# Side-chain edits to a nanobody against a Bacillales DUF3221 protein

The target was a DUF3221 domain-containing protein from Bacillales, possibly represented here by a single domain. The modelled site combined strand residues with loops near its C-terminus.

Target sequence: MKKLLTLFVAWSFLIAGCGQEQANDLEDQDSTSKQQEGIIVDIRETQDGRSQILVVPNISEEDISNKKEDELLNLAQEKEGAYYGFETSKYKELEVGAHVIVYWDGAQLDSDPPQRGIEKIDVVPK

Starting nanobody (VHH): EVQLVESGGGLVQPGRSLTLSCAASGFTSSIDIMGWYRQAPGKQRELVALISGGSTYYADSVKGRFTISRDNAKNSIYLQMNSLRPEDTALYYCAKIDGFFFSGKPEDYDYWGQGTQVTVSS

Predicted complex (target, then binder):
Amino acid sequence: MKKLLTLFVAWSFLIAGCGQEQANDLEDQDSTSKQQEGIIVDIRETQDGRSQILVVPNISEEDISNKKEDELLNLAQEKEGAYYGFETSKYKELEVGAHVIVYWDGAQLDSDPPQRGIEKIDVVPK
Amino acid sequence: EVQLVESGGGLVQPGRSLTLSCAASGFTSSIDIMGWYRQAPGKQRELVALISGGSTYYADSVKGRFTISRDNAKNSIYLQMNSLRPEDTALYYCAKIDGFFFSGKPEDYDYWGQGTQVTVSS
Repeated sequence: MKKLLTLFVAWSFLIAGCGQEQANDLEDQDSTSKQQEGIIVDIRETQDGRSQILVVPNISEEDISNKKEDELLNLAQEKEGAYYGFETSKYKELEVGAHVIVYWDGAQLDSDPPQRGIEKIDVVPK
Repeated sequence: EVQLVESGGGLVQPGRSLTLSCAASGFTSSIDIMGWYRQAPGKQRELVALISGGSTYYADSVKGRFTISRDNAKNSIYLQMNSLRPEDTALYYCAKIDGFFFSGKPEDYDYWGQGTQVTVSS
């Protein structure tokens, strides 16, 4: 009876599940995440598998109905909205009109609306 | 294929200035993000400055001392570094993302230069 084969299979599952999250917790203790809660009013994707959403706070889904791109941009400027970029594969099910909380590290391009990267996106249930 | 070539690094005394250059070759778009990262020995690469169109970003540690600029005719960006400190000692990398996808994360950048060394020491 060879007992070595049973131990090898059990250990491969533990390595795949945990390694990536713990590396992030050890390095930066002074970082303060920023957040923005709002409605997704536009989604764009590039051929490189990257996505950008426009999130606008303090509006309802009805406020974006039947609006053109320039009207949505104006609304975002008035309400202090922002663009958020991420890899498409991380958030495949986002839709225009979704209510989200976006977490970001405070770095932004100084355009209007500003452009931000993300730490994560939470979809708020309707 | 885009290539990025940095230049202008060197050894300088504290309080002095340097200008870094990054020339892009190959096909480039005016709709992109370019910028500078740096890496000190034993540390992770950190974002220094970004430029996209007329919009910029600066890390807090360099704000007011460093200025990023772009010359589209030369496909080049520059980093003017004033009031240099020993803490600015690092290998400085030029980086680029195509399109309007902002990211502060180095893993999201498509193209990197080889780096140019800046050493600030007496």

All structures and binding outcomes were computed, with no affinity measurements behind them. Numbering runs sequentially along each chain and follows no antibody scheme.

In the starting model, the binder's CDR2 lay along target loop residues A107 to S111, while CDR3 reached both loops and strands. A script chose the binder edits, and each design was made from the current lead and ranked against it.

## Design 1: D108G and D110T

Both edits removed CDR3 carboxylates: binder D108 lay near the like-charged target E87, and binder D110 formed a salt bridge with target R50. The change seemed to hurt predicted binding and was dropped. The binder could not be placed reliably. Losing the salt bridge may have outweighed any relief of repulsion, but the edits were not separated.

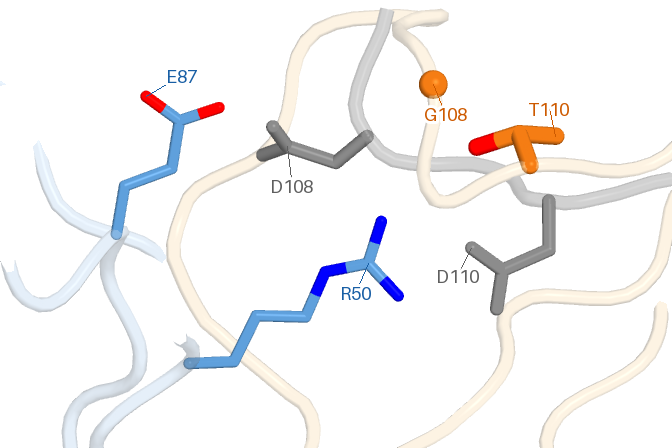
D108G and D110T overlaid on the earlier pose near target R50 and E87, with old side chains gray, new ones orange and target residues blue. Only one of the repeated predictions is pictured each time, with dashes for its possible hydrogen bonds; only those that persist from model to model count as bonds in the text.

## Design 2: G104T

G104T added a side chain at a CDR3 position with no steady target contact. With the current lead as the baseline, it raised predicted affinity greatly and was carried forward. T104 hydrogen-bonded to target D105. The hydroxyl probably supplied a partner for that carboxylate, and replacing glycine may also have stiffened the loop.

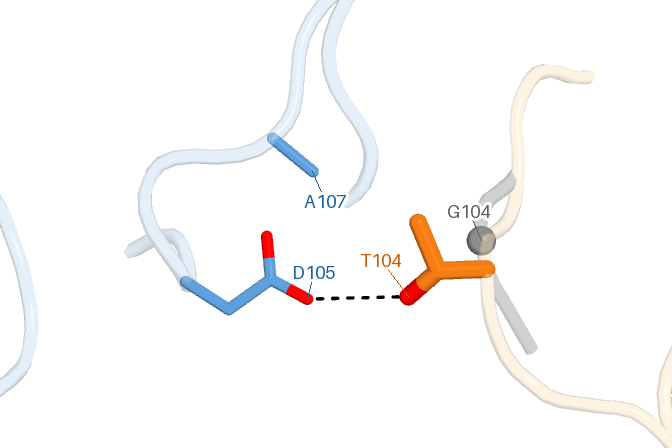
G104T with target D105 and A107.

## Design 3: Y57T

Y57T removed a CDR2 ring that rested against target A107 and Q108. Predicted binding worsened, so Y57 stayed. T57 formed a hydrogen bond to the backbone of target Q108, which apparently did not make up for the ring's broad packing surface.

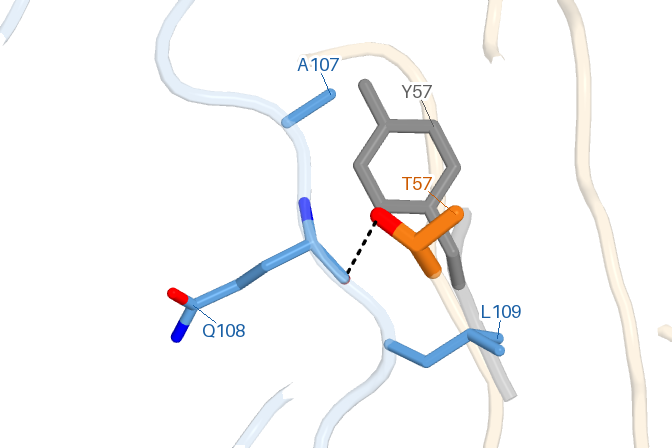
Y57T with target A107, Q108 and L109.

## Design 4: F102M

F102M replaced a CDR3 ring nestled among target A107, Q108, L109, Q115 and R116. Applied to the current lead, it favored modelled binding and was kept. M102 touched the same residues, and binder S55 gained a hydrogen bond to the backbone of target S111. Flexible yet still hydrophobic, methionine may have fitted this loop surface more comfortably.

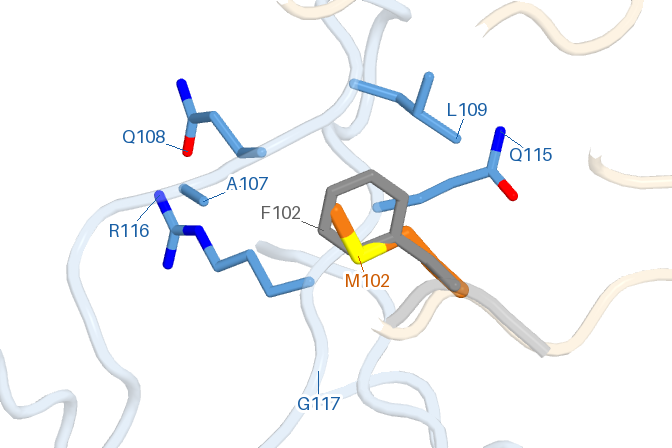
F102M with target A107 to L109 and Q115 to G117.

## Design 5: T104D

T104D put a carboxylate in place of the CDR3 hydroxyl bonded to target D105. So edited, the binder was predicted to bind far less strongly, and T104 was retained. No dependable pose emerged. Repulsion between the two aspartates, added to the loss of a hydrogen-bond donor, was a likely cause.

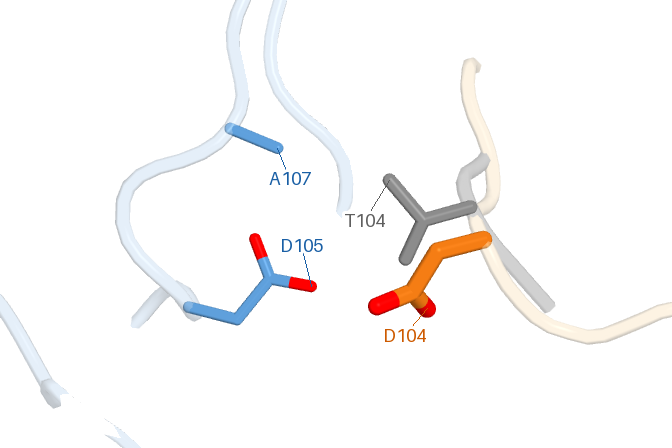
T104D overlaid on the earlier pose near target D105 and A107.

## Design 6: S52V

S52V altered a CDR2 serine that only grazed target L109 and Q115. The edit appeared to hurt computed binding and was not kept. V52 packed against target L109, but binder S55 lost its hydrogen bond to the target S111 backbone. The branched side chain may have nudged CDR2 out of position.

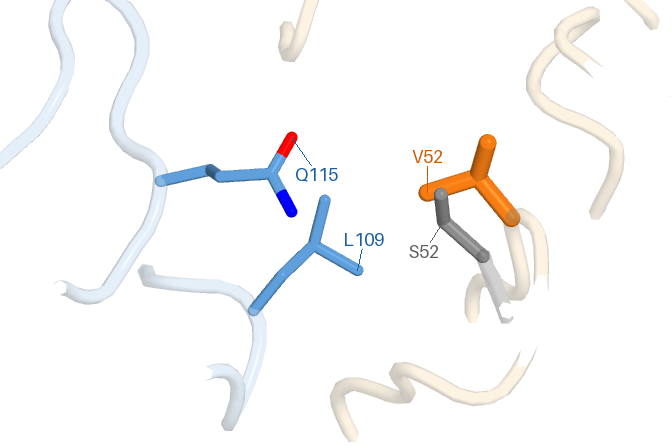
S52V with target L109 and Q115.

## Design 7: Y57K and M102F

Y57K replaced the CDR2 ring on target A107 and Q108, while M102F restored phenylalanine where CDR3 met those residues and target L109, Q115 and R116. Relative to the current lead, the pair sharply lowered predicted affinity and was discarded. The binder's placement was uncertain. Since F102 had been accommodated in design 2, the lysine probably accounted for much of the loss.

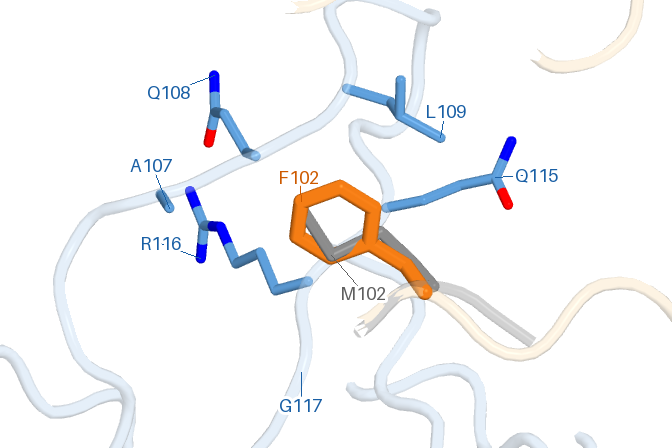
M102F with target A107 to L109 and Q115 to G117.

## Design 8: F100Y

F100Y added a hydroxyl to a CDR3 residue that lay against target R44, T46 and Q52 and made a backbone hydrogen bond to Q52. Predicted binding held about level, leaving the current lead unchanged. Y100 reproduced these contacts, suggesting that the hydroxyl found nothing useful to do.

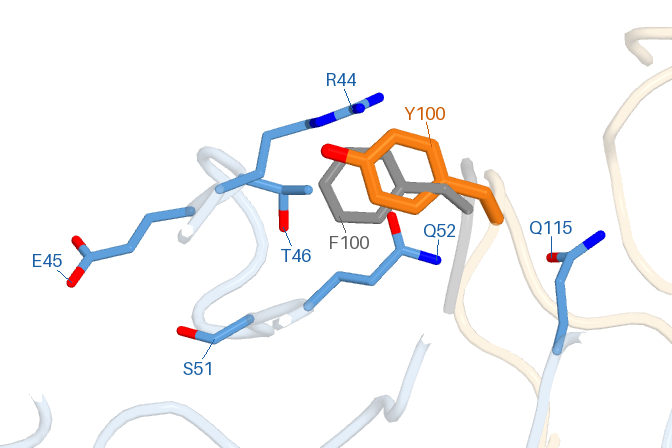
F100Y with target residues including R44, T46 and Q52.

## Design 9: I33L and F100N

I33L reshaped a CDR1 residue that brushed target L109 and Q115, and F100N removed the CDR3 ring from target R44, T46 and Q52. Applied together, they favored predicted binding, and both were carried forward. L33 packed against target L109, whereas N100 lost the backbone hydrogen bond and only skimmed target Q52 and Q115. Better hydrophobic contact at position 33 was a plausible contributor, but neither edit was tried alone.

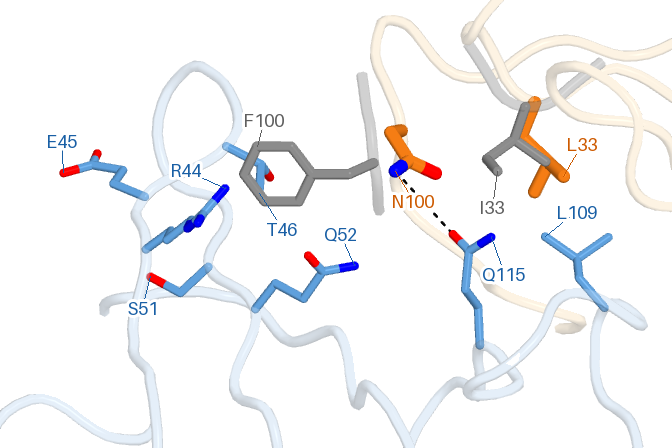
I33L and F100N with target residues including R44, T46, Q52, L109 and Q115.

## Design 10: T56V and D108A

T56V changed a CDR2 residue that hydrogen-bonded to target D110 through both backbone and side chain. D108A neutralized a CDR3 residue near target E87 whose backbone bonded to target R50. With these edits, the binder was expected to bind about as strongly, and neither was adopted. The backbone bonds survived at both positions. Either these side chains mattered little, or relief of repulsion offset the lost hydroxyl bond.

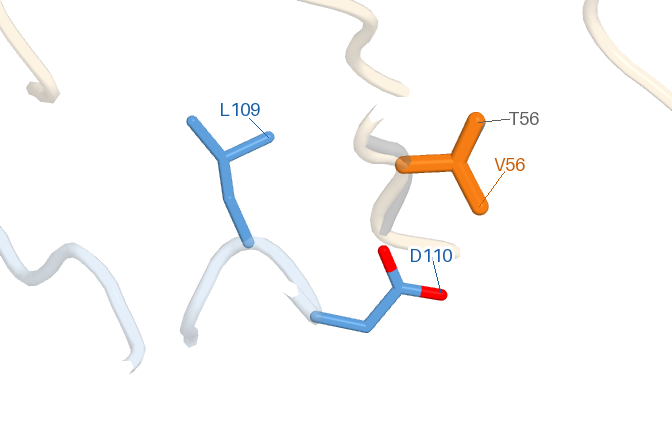
T56V with target L109 and D110.

## Design 11: I97V

I97V shortened a CDR3 side chain in marginal contact with target R50. The edit seemed to do little to predicted binding, and I97 stayed. V97 remained just as peripheral, so the missing carbon had probably contributed little.

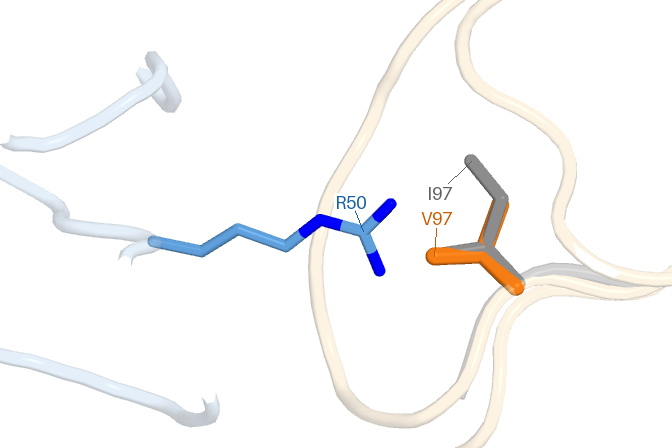
I97V with target R50.

## Design 12: T56V and Y57F

Both edits removed CDR2 hydroxyls: that of T56 bonded to target D110, and that of Y57 tipped the ring on target A107 and Q108. Against the current lead, computed affinity stayed near baseline, and the pair was not kept. V56 preserved the backbone bonds and F57 the packing, suggesting that both hydroxyls were dispensable.

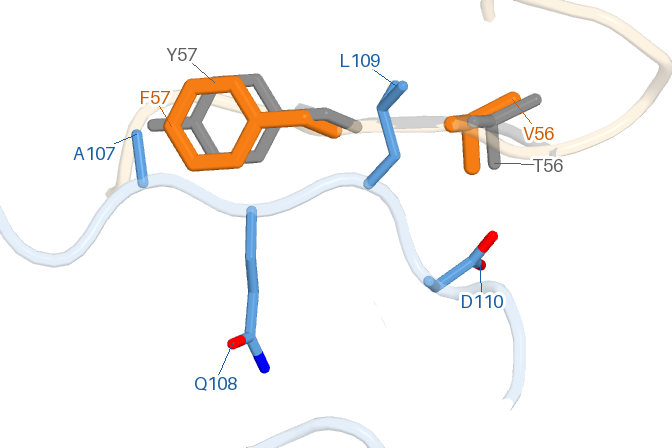
T56V and Y57F with target A107 to D110.

## Design 13: Y57Q and T104A

Y57Q replaced the CDR2 ring lying on target A107 and Q108, and T104A removed the CDR3 hydroxyl bonded to target D105. Modelled binding worsened greatly, and both edits were dropped. No reliable pose was obtained. The pair may have loosened two holds on the same target loop, though their shares could not be separated.

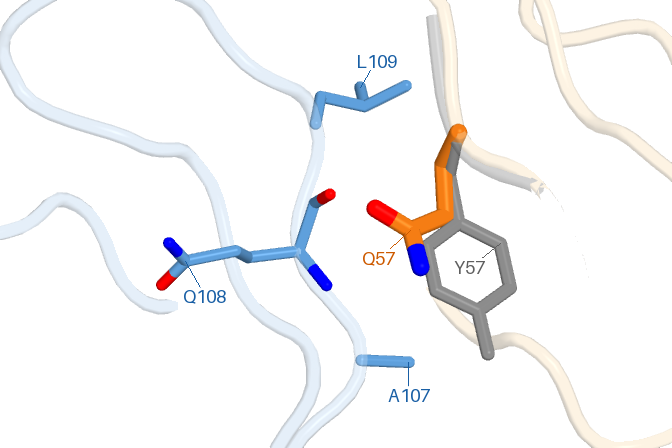
Y57Q overlaid on the earlier pose near target A107, Q108 and L109.

## Design 14: Y57K and N100P

Y57K put a charge where CDR2 covered target A107 and Q108, while N100P changed a CDR3 residue lightly touching target Q52 and Q115. Applied to the current lead, they strongly disfavored predicted binding and were set aside. The complex could not be modelled with confidence. Lost aromatic packing, proline's constraint on the backbone, or both could have been responsible.

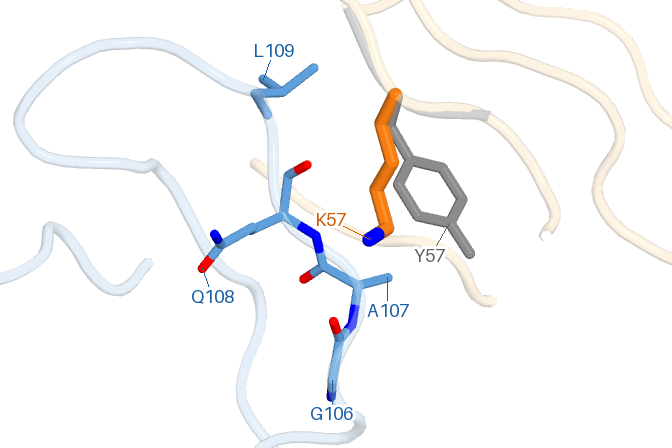
Y57K overlaid on the earlier pose near target G106 to L109.

## Design 15: T56R

T56R introduced a long, positive side chain at the CDR2 position hydrogen-bonded to target D110. Edited this way, the binder was predicted to bind roughly as strongly, so T56 remained. The pose shifted and the side-chain bond disappeared, but the backbone bonds persisted. As with valine, the position appeared to work mainly through its backbone.

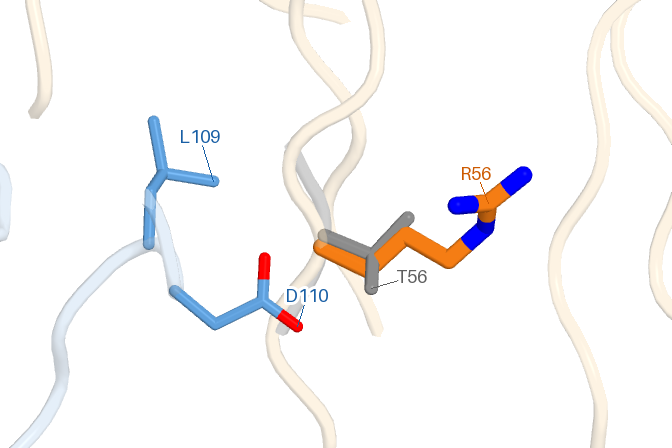
T56R with target L109 and D110.

## Design 16: M102N

M102N placed a short amide where CDR3 packed among target A107, Q108, L109, Q115 and R116. The edit seemed to hurt predicted binding severely and was rejected. N102 lay instead against target strand residues G85 and F86, and binder I97 came to rest on target R50. Asparagine was probably too small and polar to hold methionine's place.

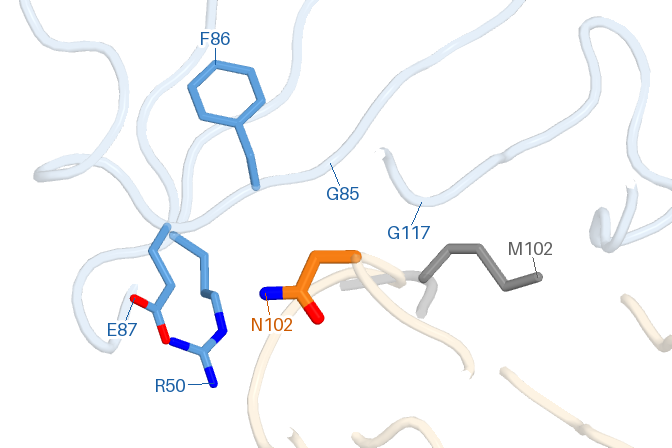
M102N, with the earlier binder overlaid on the new pose, near target R50, G85 to E87 and G117.

## Design 17: M102W

M102W put a bulky indole at the same CDR3 position, among target A107 to L109, Q115 and R116. With the current lead as the baseline, it lowered expected affinity greatly, and M102 stayed. W102 touched the same residues, so the contacts alone did not explain the loss. Crowding was plausible, and would also fit methionine's advantage over phenylalanine.

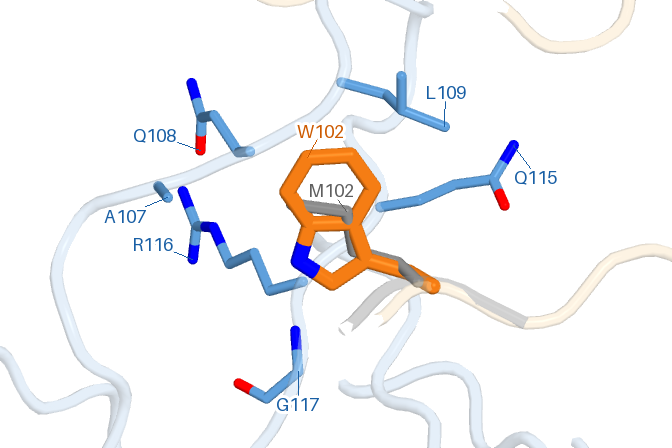
M102W with target A107 to L109 and Q115 to G117.

## Design 18: Y57R and D98P

Y57R replaced the CDR2 ring against target A107 and Q108, and D98P altered a CDR3 residue that scarcely reached target R50. Predicted binding worsened sharply, and neither edit was kept. The pose was unresolved. The result matched other losses of the ring, although proline could also have distorted CDR3.

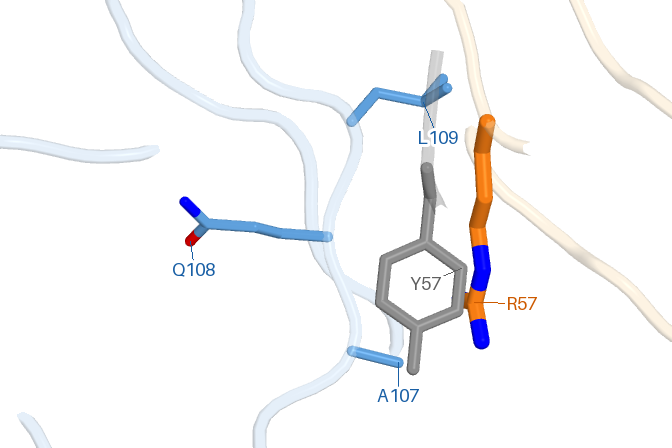
Y57R with target A107, Q108 and L109.

## I33L, F100N, F102M and G104T combined

Design 9 was the best overall, carrying I33L, F100N, F102M and G104T. Its predicted binding ranked far above the start, and its interface was modelled with confidence.

Final nanobody: EVQLVESGGGLVQPGRSLTLSCAASGFTSSIDLMGWYRQAPGKQRELVALISGGSTYYADSVKGRFTISRDNAKNSIYLQMNSLRPEDTALYYCAKIDGNFMSTKPEDYDYWGQGTQVTVSS

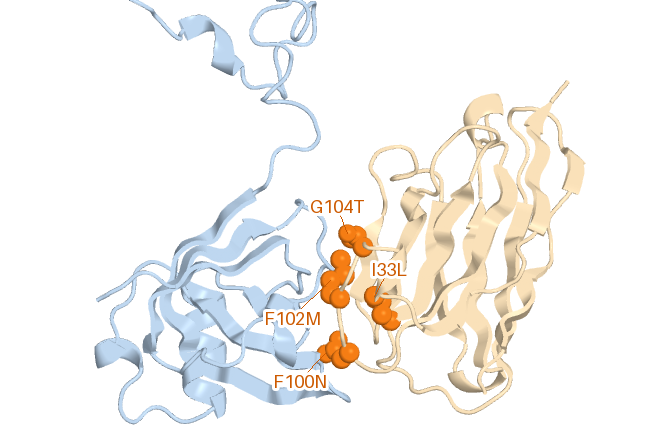
The whole final complex, with the target pale blue, the binder pale orange and the side chains that differ from the start as orange spheres.

## What the predictions favored

The predictions favored a binder that gripped the target loop from D105 to S111. Binder position 104 did best with threonine, a neutral hydrogen-bond donor to target D105. Position 102 preferred a flexible, medium-sized hydrophobic side chain, and position 57 an aromatic ring, tyrosine or phenylalanine, over target A107 and Q108. Binder L33, against target L109, was favored in combination with N100.

Binder position 56 held target D110 through its backbone and tolerated varied side chains. The final model also retained binder F101 against target R50, G85 and F86, binder S55 against target S111, and binder K105 bonded to the target I118 backbone, although none of these was edited. The salt bridge from binder D110 to target R50 seemed worth preserving, on the evidence of one paired edit.

The predictions argued against aspartate at binder position 104, asparagine or tryptophan at 102, valine at 52 and non-aromatic residues at 57. Prolines at 98 and 100 appeared only alongside loss of the ring at 57, so their own cost remained unknown.